Tuning a minibinder against an Acinetobacter antirepressor-domain protein

The starting design is a helical, 69-residue minibinder that rests its second and fourth helices against the target, an antirepressor protein C-terminal domain-containing protein from Acinetobacter. All structures and binding effects here are computed, and would take experiments to confirm.

Target sequence: MSNLITEHINPLSNQEKSSPDFSLSMSAKLLKLSPKVFIELLYRNKFIFKRSKQTAWESYQNIVDREILCHRVINIKHSTGIVVPHLQVRVTLKGLTYFKNRFCS

Starting binder: MSVREEFEAIVRAYENGKLGAEEALNALIRFYARLSPEEREEFKRLVKEYRKTKGPNPVLETFWYFMVQ

Computed backbone of the complex, before any changes:
Amino acid sequence: MSNLITEHINPLSNQEKSSPDFSLSMSAKLLKLSPKVFIELLYRNKFIFKRSKQTAWESYQNIVDREILCHRVINIKHSTGIVVPHLQVRVTLKGLTYFKNRFCS
Amino acid sequence: MSVREEFEAIVRAYENGKLGAEEALNALIRFYARLSPEEREEFKRLVKEYRKTKGPNPVLETFWYFMVQ
């Protein structure tokens, strides 16, 4: 029970969220869009960006502030046994509803 | 497995923390996709029954809103 102090999502437990969040891939499925089309829509409309071709997608801060997108820290275990933390962009339930209304009318 | 049994297995796995929200949604998507129209009507009844007896479940309500409606 180590997550009582912070207001952001606890990376150790997803079960206590007042509202779920979803990967870009799952979000595309829920919106009945291909992942490629969804990512392109998000990129072109300034919801997400990459720092370089080799890095993961991230949300602009103003989109996080609007609670449309958020981030989760995930731990990636490499075949060498080394565990590396990564930020993974997520879509909130509010964000899914927003994108459905904006792009899928 | 009957439609009810598989429905309850997925929901229980989510409630027990064995599946995260995304894993449970994937399971529901795959399950629903292979159902006949009559079985989909049974699935819809089960979602409504769950909501009435246990209240809204975030995974079931998300699935309902985006995939069923």

On binder helix 2, E22 and N26 make polar contacts, while L25 and I29 cover a hydrophobic patch around target M26. On helix 4, P58 meets target P20, and Y65, F66 and M67 lie around target L30, K32 and K100. Each mutant is built on, and compared with, the best design so far, called the incumbent. Mutations are always in the binder.

1. F66W enlarges a helix 4 ring that sits against target L30, L31, L96 and K100. It is expected to hurt binding badly. No reliable complex emerges, perhaps because the bulkier indole does not fit among these side chains.

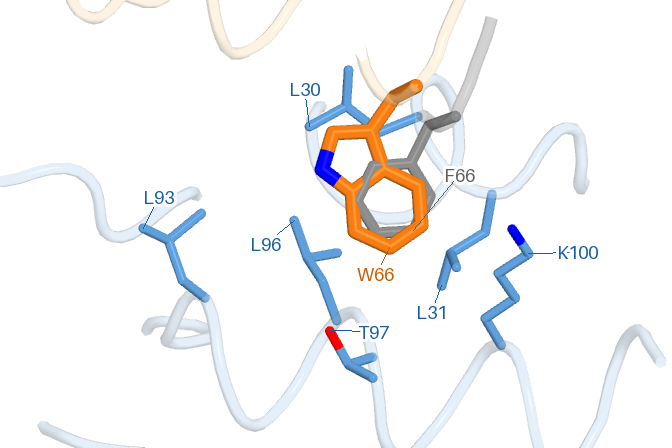
F66W, with the old side chain gray, the new one orange, and target residues including L30, L96 and K100 blue. Dashes in these pictures mark polar contacts in a single prediction; the discussion ignores those that don't recur across predictions.

2. G17Y puts an aromatic side chain on a loop glycine that has no lasting contact with the target. This is expected to hurt. The tyrosine only grazes target K17, while binder I29 loses its contact with target M26. Glycine's backbone freedom may suit this loop better.

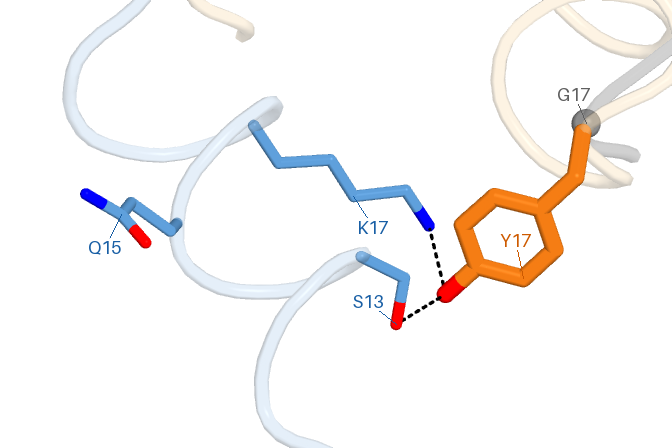
G17Y near target S13, Q15 and K17.

3. E22V/L25F/Y65H alters both contact helices. Binder E22 hydrogen-bonds to target S23 and forms a salt bridge with target R90; L25 touches target F22, M26 and L30; Y65 leans on target K100. The combination is expected to hurt greatly, and the binder has no dependable placement. Valine cannot make glutamate's polar bonds, though any of the three mutations could contribute.

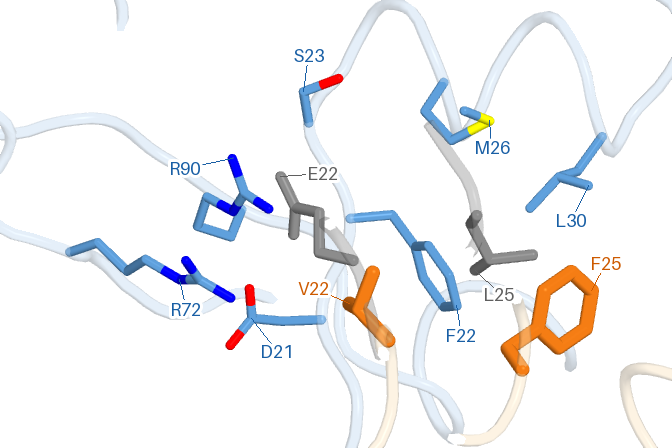
E22V and L25F with target F22, S23, M26, L30 and R90.

4. T62I replaces a helix 4 threonine that just brushes target F22, L30 and L93. It is expected to help, and this mutant becomes the incumbent. The binder shifts, and I62 settles against target I9 and L93. Isoleucine keeps threonine's branched shape but is larger and lacks the hydroxyl, which probably suits these nonpolar neighbors.

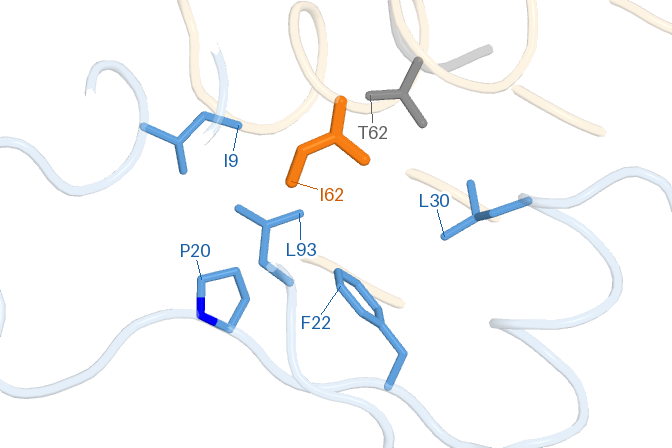
T62I among target I9, F22, L30 and L93.

5. M67N changes a helix 4 methionine that lies against target L30 and K32, its backbone hydrogen-bonded to the latter. The swap is expected to hurt considerably. Asparagine scarcely reaches either residue, and binder L25 loses target L30, although I29 gains target K29. A short amide seems a poor substitute for a long nonpolar chain.

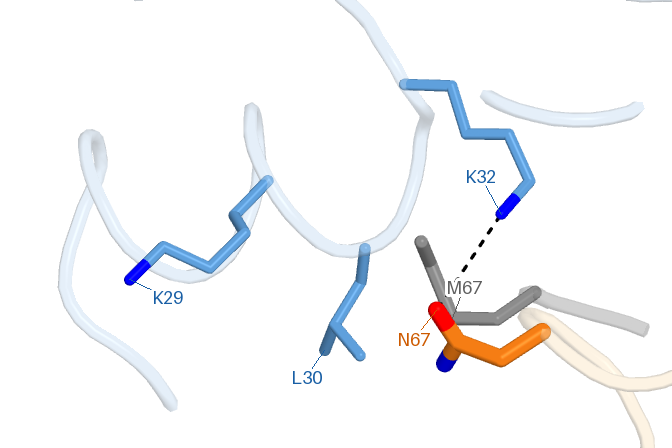
M67N beside target K29, L30 and K32.

6. In L25F/P58D/Y65S, the original leucine contacts target F22 and L30, the proline skims target I9, and the tyrosine rests on target I5 and K100. Together the mutations are expected to hurt severely. No convincing bound arrangement is found. Crowding at position 25 or the loss of the tyrosine ring could be responsible, but the effects cannot be separated.

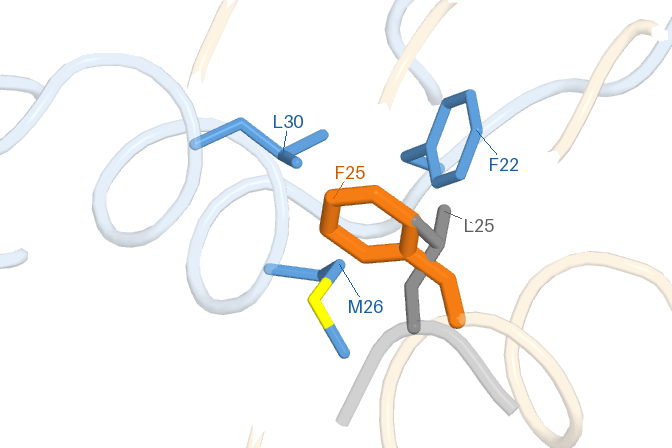
L25F facing target F22, M26 and L30.

7. E22L/I29W/I62F replaces the glutamate bonded to target S23 and R90, the isoleucine on target M26, and the isoleucine on target I9 and L93. This mutant is expected to hurt badly, and its docking is uncertain. It removes a charge pair and adds two large rings, so lost polar bonds and overpacking are both plausible causes.

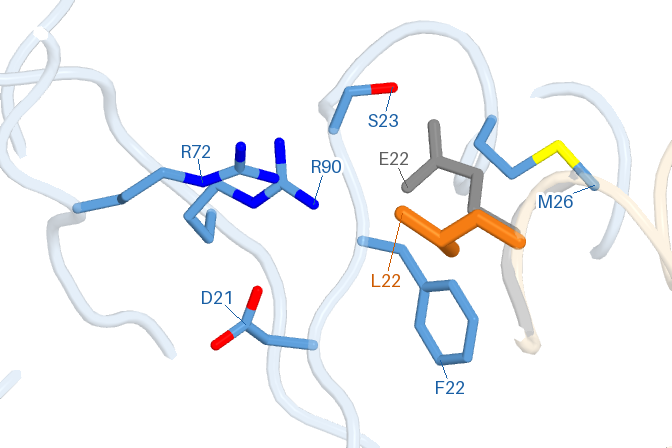
E22L laid onto the earlier pose, with target S23, M26 and R90.

8. E22N/L25Q/I29F reworks helix 2, where E22 bonds to target S23 and R90, L25 covers target F22 and L30, and I29 meets target M26. The set is expected to hurt greatly. The binder moves: N22 hydrogen-bonds to target D21, Q25 touches target P20 and F22, and F29 also meets target F22. New contacts reach target S18 and S19, but binder N26 and Y65 lose their partners. The gains along the target loop apparently cannot repay those losses.

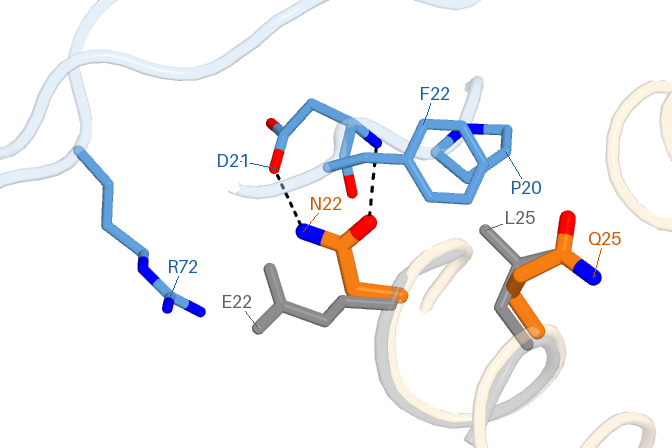
E22N and L25Q near target P20, D21 and F22, with the old binder laid onto the new pose.

9. A21K lengthens a helix 2 alanine that makes no consistent contact with the target. The mutation is expected to help and joins T62I in the incumbent. The lysine lies against target P20 and hydrogen-bonds to the backbone of target D21. Elsewhere, I29 gains target K29 and I62 loses target L93. The added reach seems to outweigh placing a positive charge near target R90.

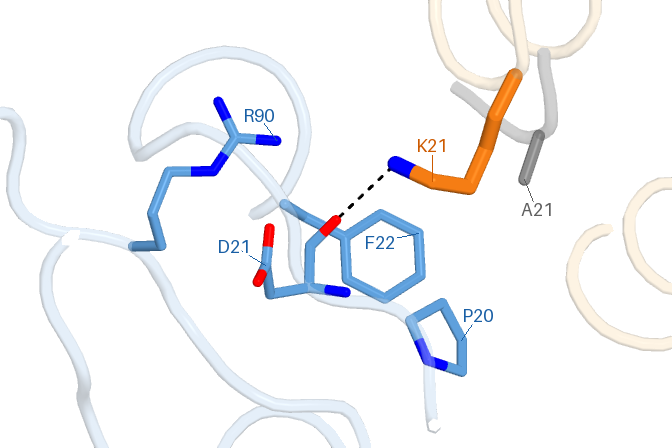
A21K with target P20, D21, F22 and R90.

10. F66W is made in the updated background, where the phenylalanine touches target L30, L93, L96, T97 and K100. It is expected to hurt sharply. The model cannot place the binder with any certainty, suggesting that the two retained mutations have opened no room for tryptophan.

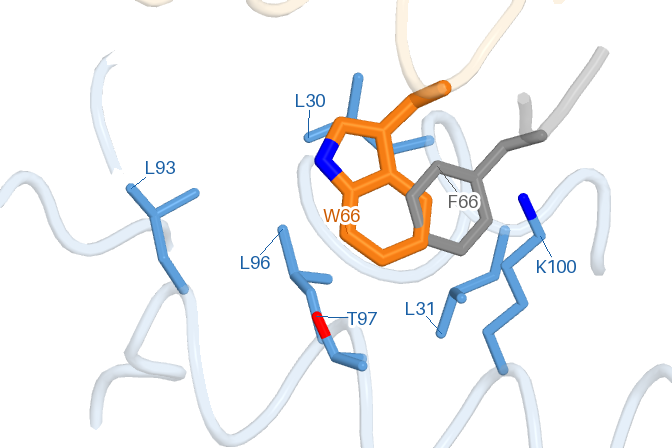
F66W among target L30, L93, L96, T97 and K100.

11. I62V trims one carbon from an isoleucine now resting on target F22 and L30. Binding is expected to stay about the same, so the incumbent keeps I62. Valine holds both contacts, while K21 trades packing on target P20 for a hydrogen bond to the backbone of target S19, and F66 loses target T97. Either branched, nonpolar residue appears adequate.

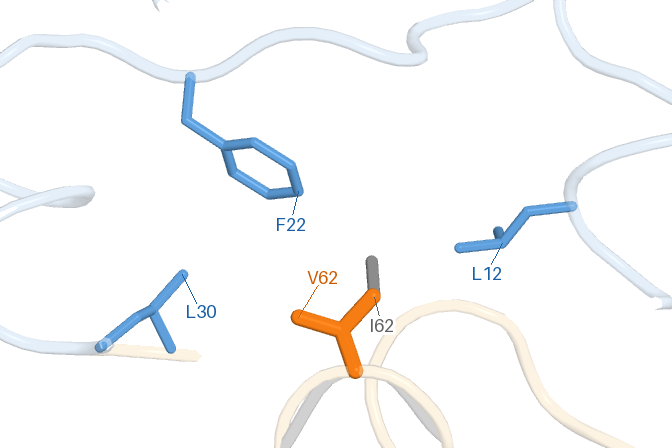
I62V near target L12, F22 and L30, with the old binder laid onto the new pose.

12. K21F/I62F/F66V changes the lysine at target P20 and D21, the isoleucine on target F22 and L30, and the ring set among target L30, L93 and L96. These mutations are expected to hurt greatly, and no trustworthy complex results. Valine may underfill the site of F66, while the new rings may crowd their own surroundings.

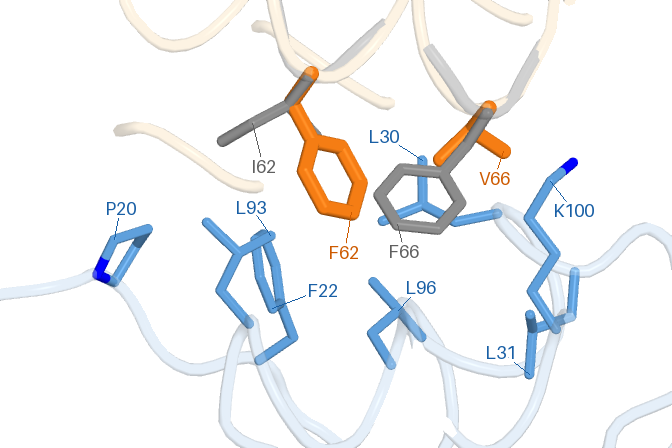
F66V and I62F laid onto the earlier pose, with target F22, L30, L93 and L96.

13. N26D/P58M/Y65R replaces an asparagine that touches target M26 and hydrogen-bonds to target K29, a proline currently without a steady partner, and the tyrosine on target K100. The trio is expected to help, and all three are carried forward. Binder D26 forms a salt bridge with target K29, M58 reaches target P20, and the backbone of R65 hydrogen-bonds to target K100, though F66 loses target T97. The charge pair and added packing are plausible gains, but no one mutation can take the credit.

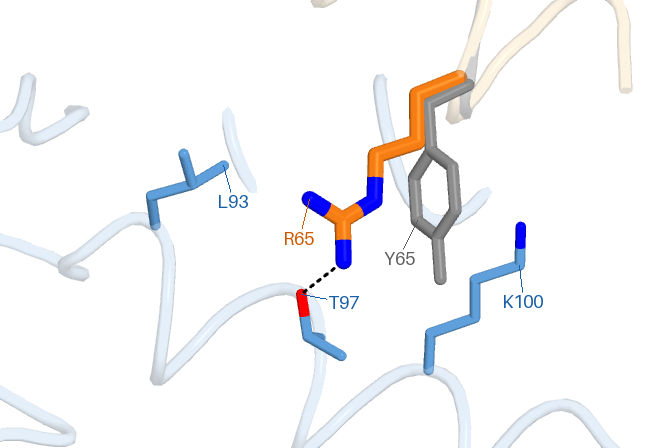
Y65R beside target L93, T97 and K100.

14. K21H exchanges a lysine that touches target P20 and F22, bonds to the backbone of target D21, and sits near the like charge of target R90. Little change in binding is expected, and K21 stays. Histidine preserves the packing and the hydrogen bond, while D26 gains target M26 and F66 gains target L31. Reaching the target loop probably matters more here than charge.

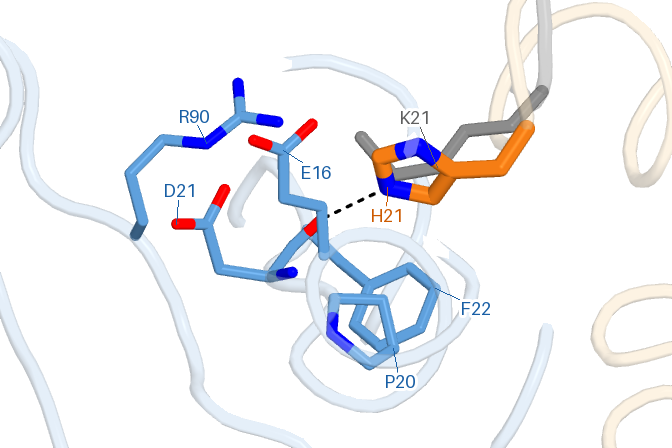
K21H with target P20, D21, F22 and R90.

15. L25K puts a charged residue in place of the leucine covering target F22, M26 and L30. It is expected to hurt severely, leaving no well-defined binding mode. The likely cost is burying an ammonium group against three hydrophobic side chains, none of which can replace the water it gives up.

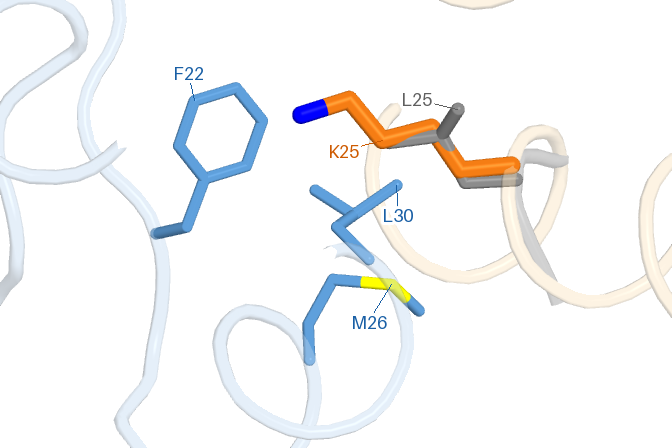
L25K laid onto the earlier pose, facing target F22, M26 and L30.

16. Y14H/I62M/M67D alters a helix 1 tyrosine with no stable target contact, the isoleucine on target F22, L30 and L93, and the methionine on target L30 and K32. The mutant is expected to hurt badly. Its bound position is unresolved. M67D is a reasonable suspect, since it resembles M67N in being short and polar, but the other two mutations are not tested alone.

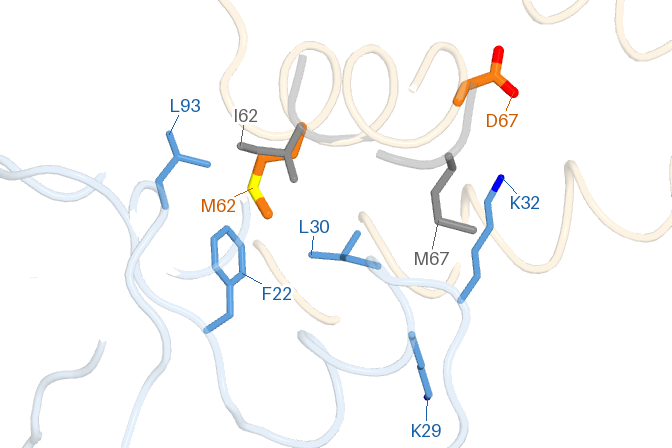
M67D and I62M laid onto the earlier pose, with target F22, L30, K32 and L93.

17. I29Y enlarges a helix 2 residue that now only skims target M26, K29 and L30. This is expected to hurt. The tyrosine does lie against target K29, so the contacts do not explain the decline.

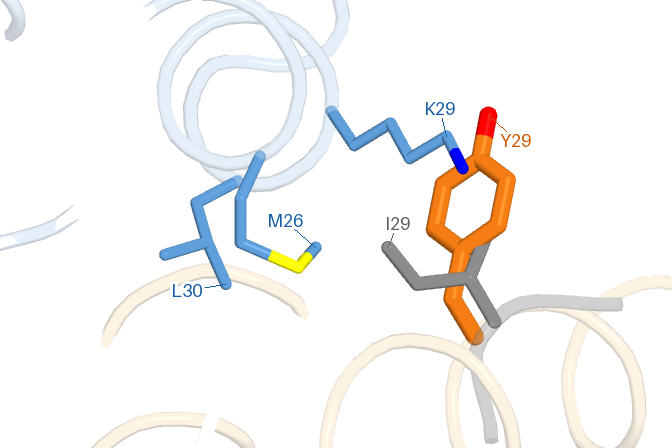
I29Y beside target M26, K29 and L30.

18. F66M substitutes a flexible chain for the ring that contacts target L30, L93, L96 and K100. The substitution is expected to hurt greatly, and yields no credible complex. Methionine is hydrophobic too, so the site appears to depend on phenylalanine's shape and rigidity as well.

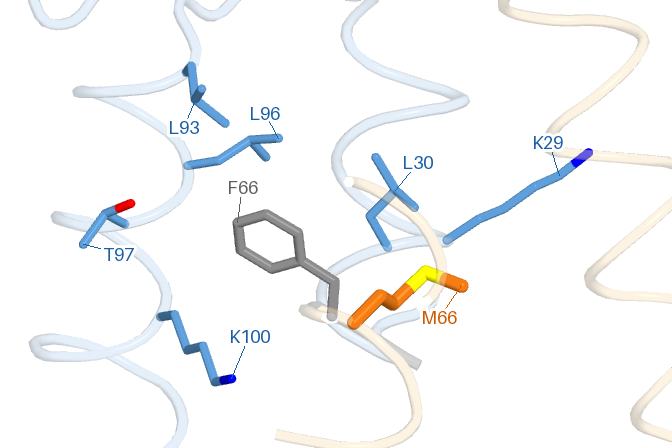
F66M laid onto the earlier pose, among target L30, L93, L96 and K100.

19. F66W, now next to binder R65, replaces the same ring on target L30, L93, L96 and K100. Once again it is expected to hurt badly, with no reliable placement of the binder. The same result in three backgrounds suggests a limit set by the site itself.

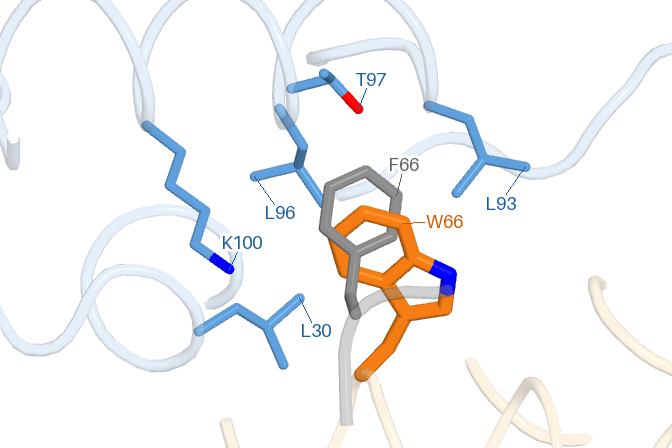
F66W with target L30, L93, L96, T97 and K100.

The best design overall is mutant 13, which carries A21K/N26D/P58M/T62I/Y65R. It is predicted to bind far better than the starting design, and its interface is modelled with confidence.

Final binder: MSVREEFEAIVRAYENGKLGKEEALDALIRFYARLSPEEREEFKRLVKEYRKTKGPNMVLEIFWRFMVQ

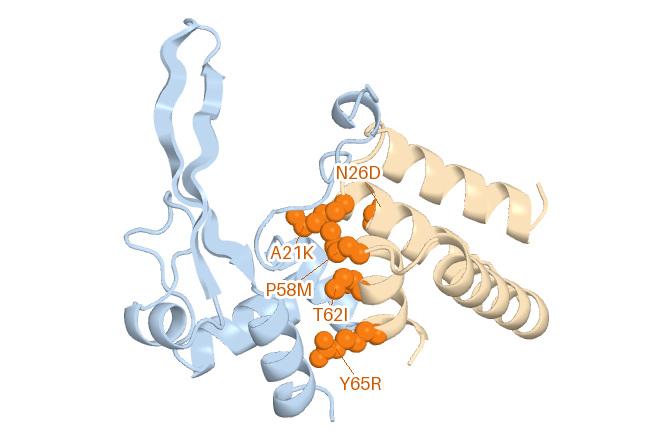
The final complex, with the target pale blue, the binder pale orange, and side chains that differ from the start as orange spheres.

The predictions favor a closely fitted hydrophobic center over target F22, M26, L30, L93 and L96. On the binder, that means leucine at 25, isoleucine or valine at 62, phenylalanine at 66 and methionine at 67. Single mutations make the strongest case for positions 25, 66 and 67.

Around that center, they favor side chains matched to the target's polar groups. Lysine or histidine at binder position 21 reaches the backbone of target D21. Glutamate at 22 engages target S23 and R90, although it is only ever replaced alongside other residues. Aspartate at 26, paired with target K29, is favored as part of a set with methionine at 58 and arginine at 65.

The changes to avoid are lysine at 25, a short polar residue at 67, tryptophan or methionine at 66, and tyrosine at 17 or 29. Every combination that puts an aromatic ring at 25, 29 or 62 also fares poorly, so the modelled interface seems to reward fit more than bulk.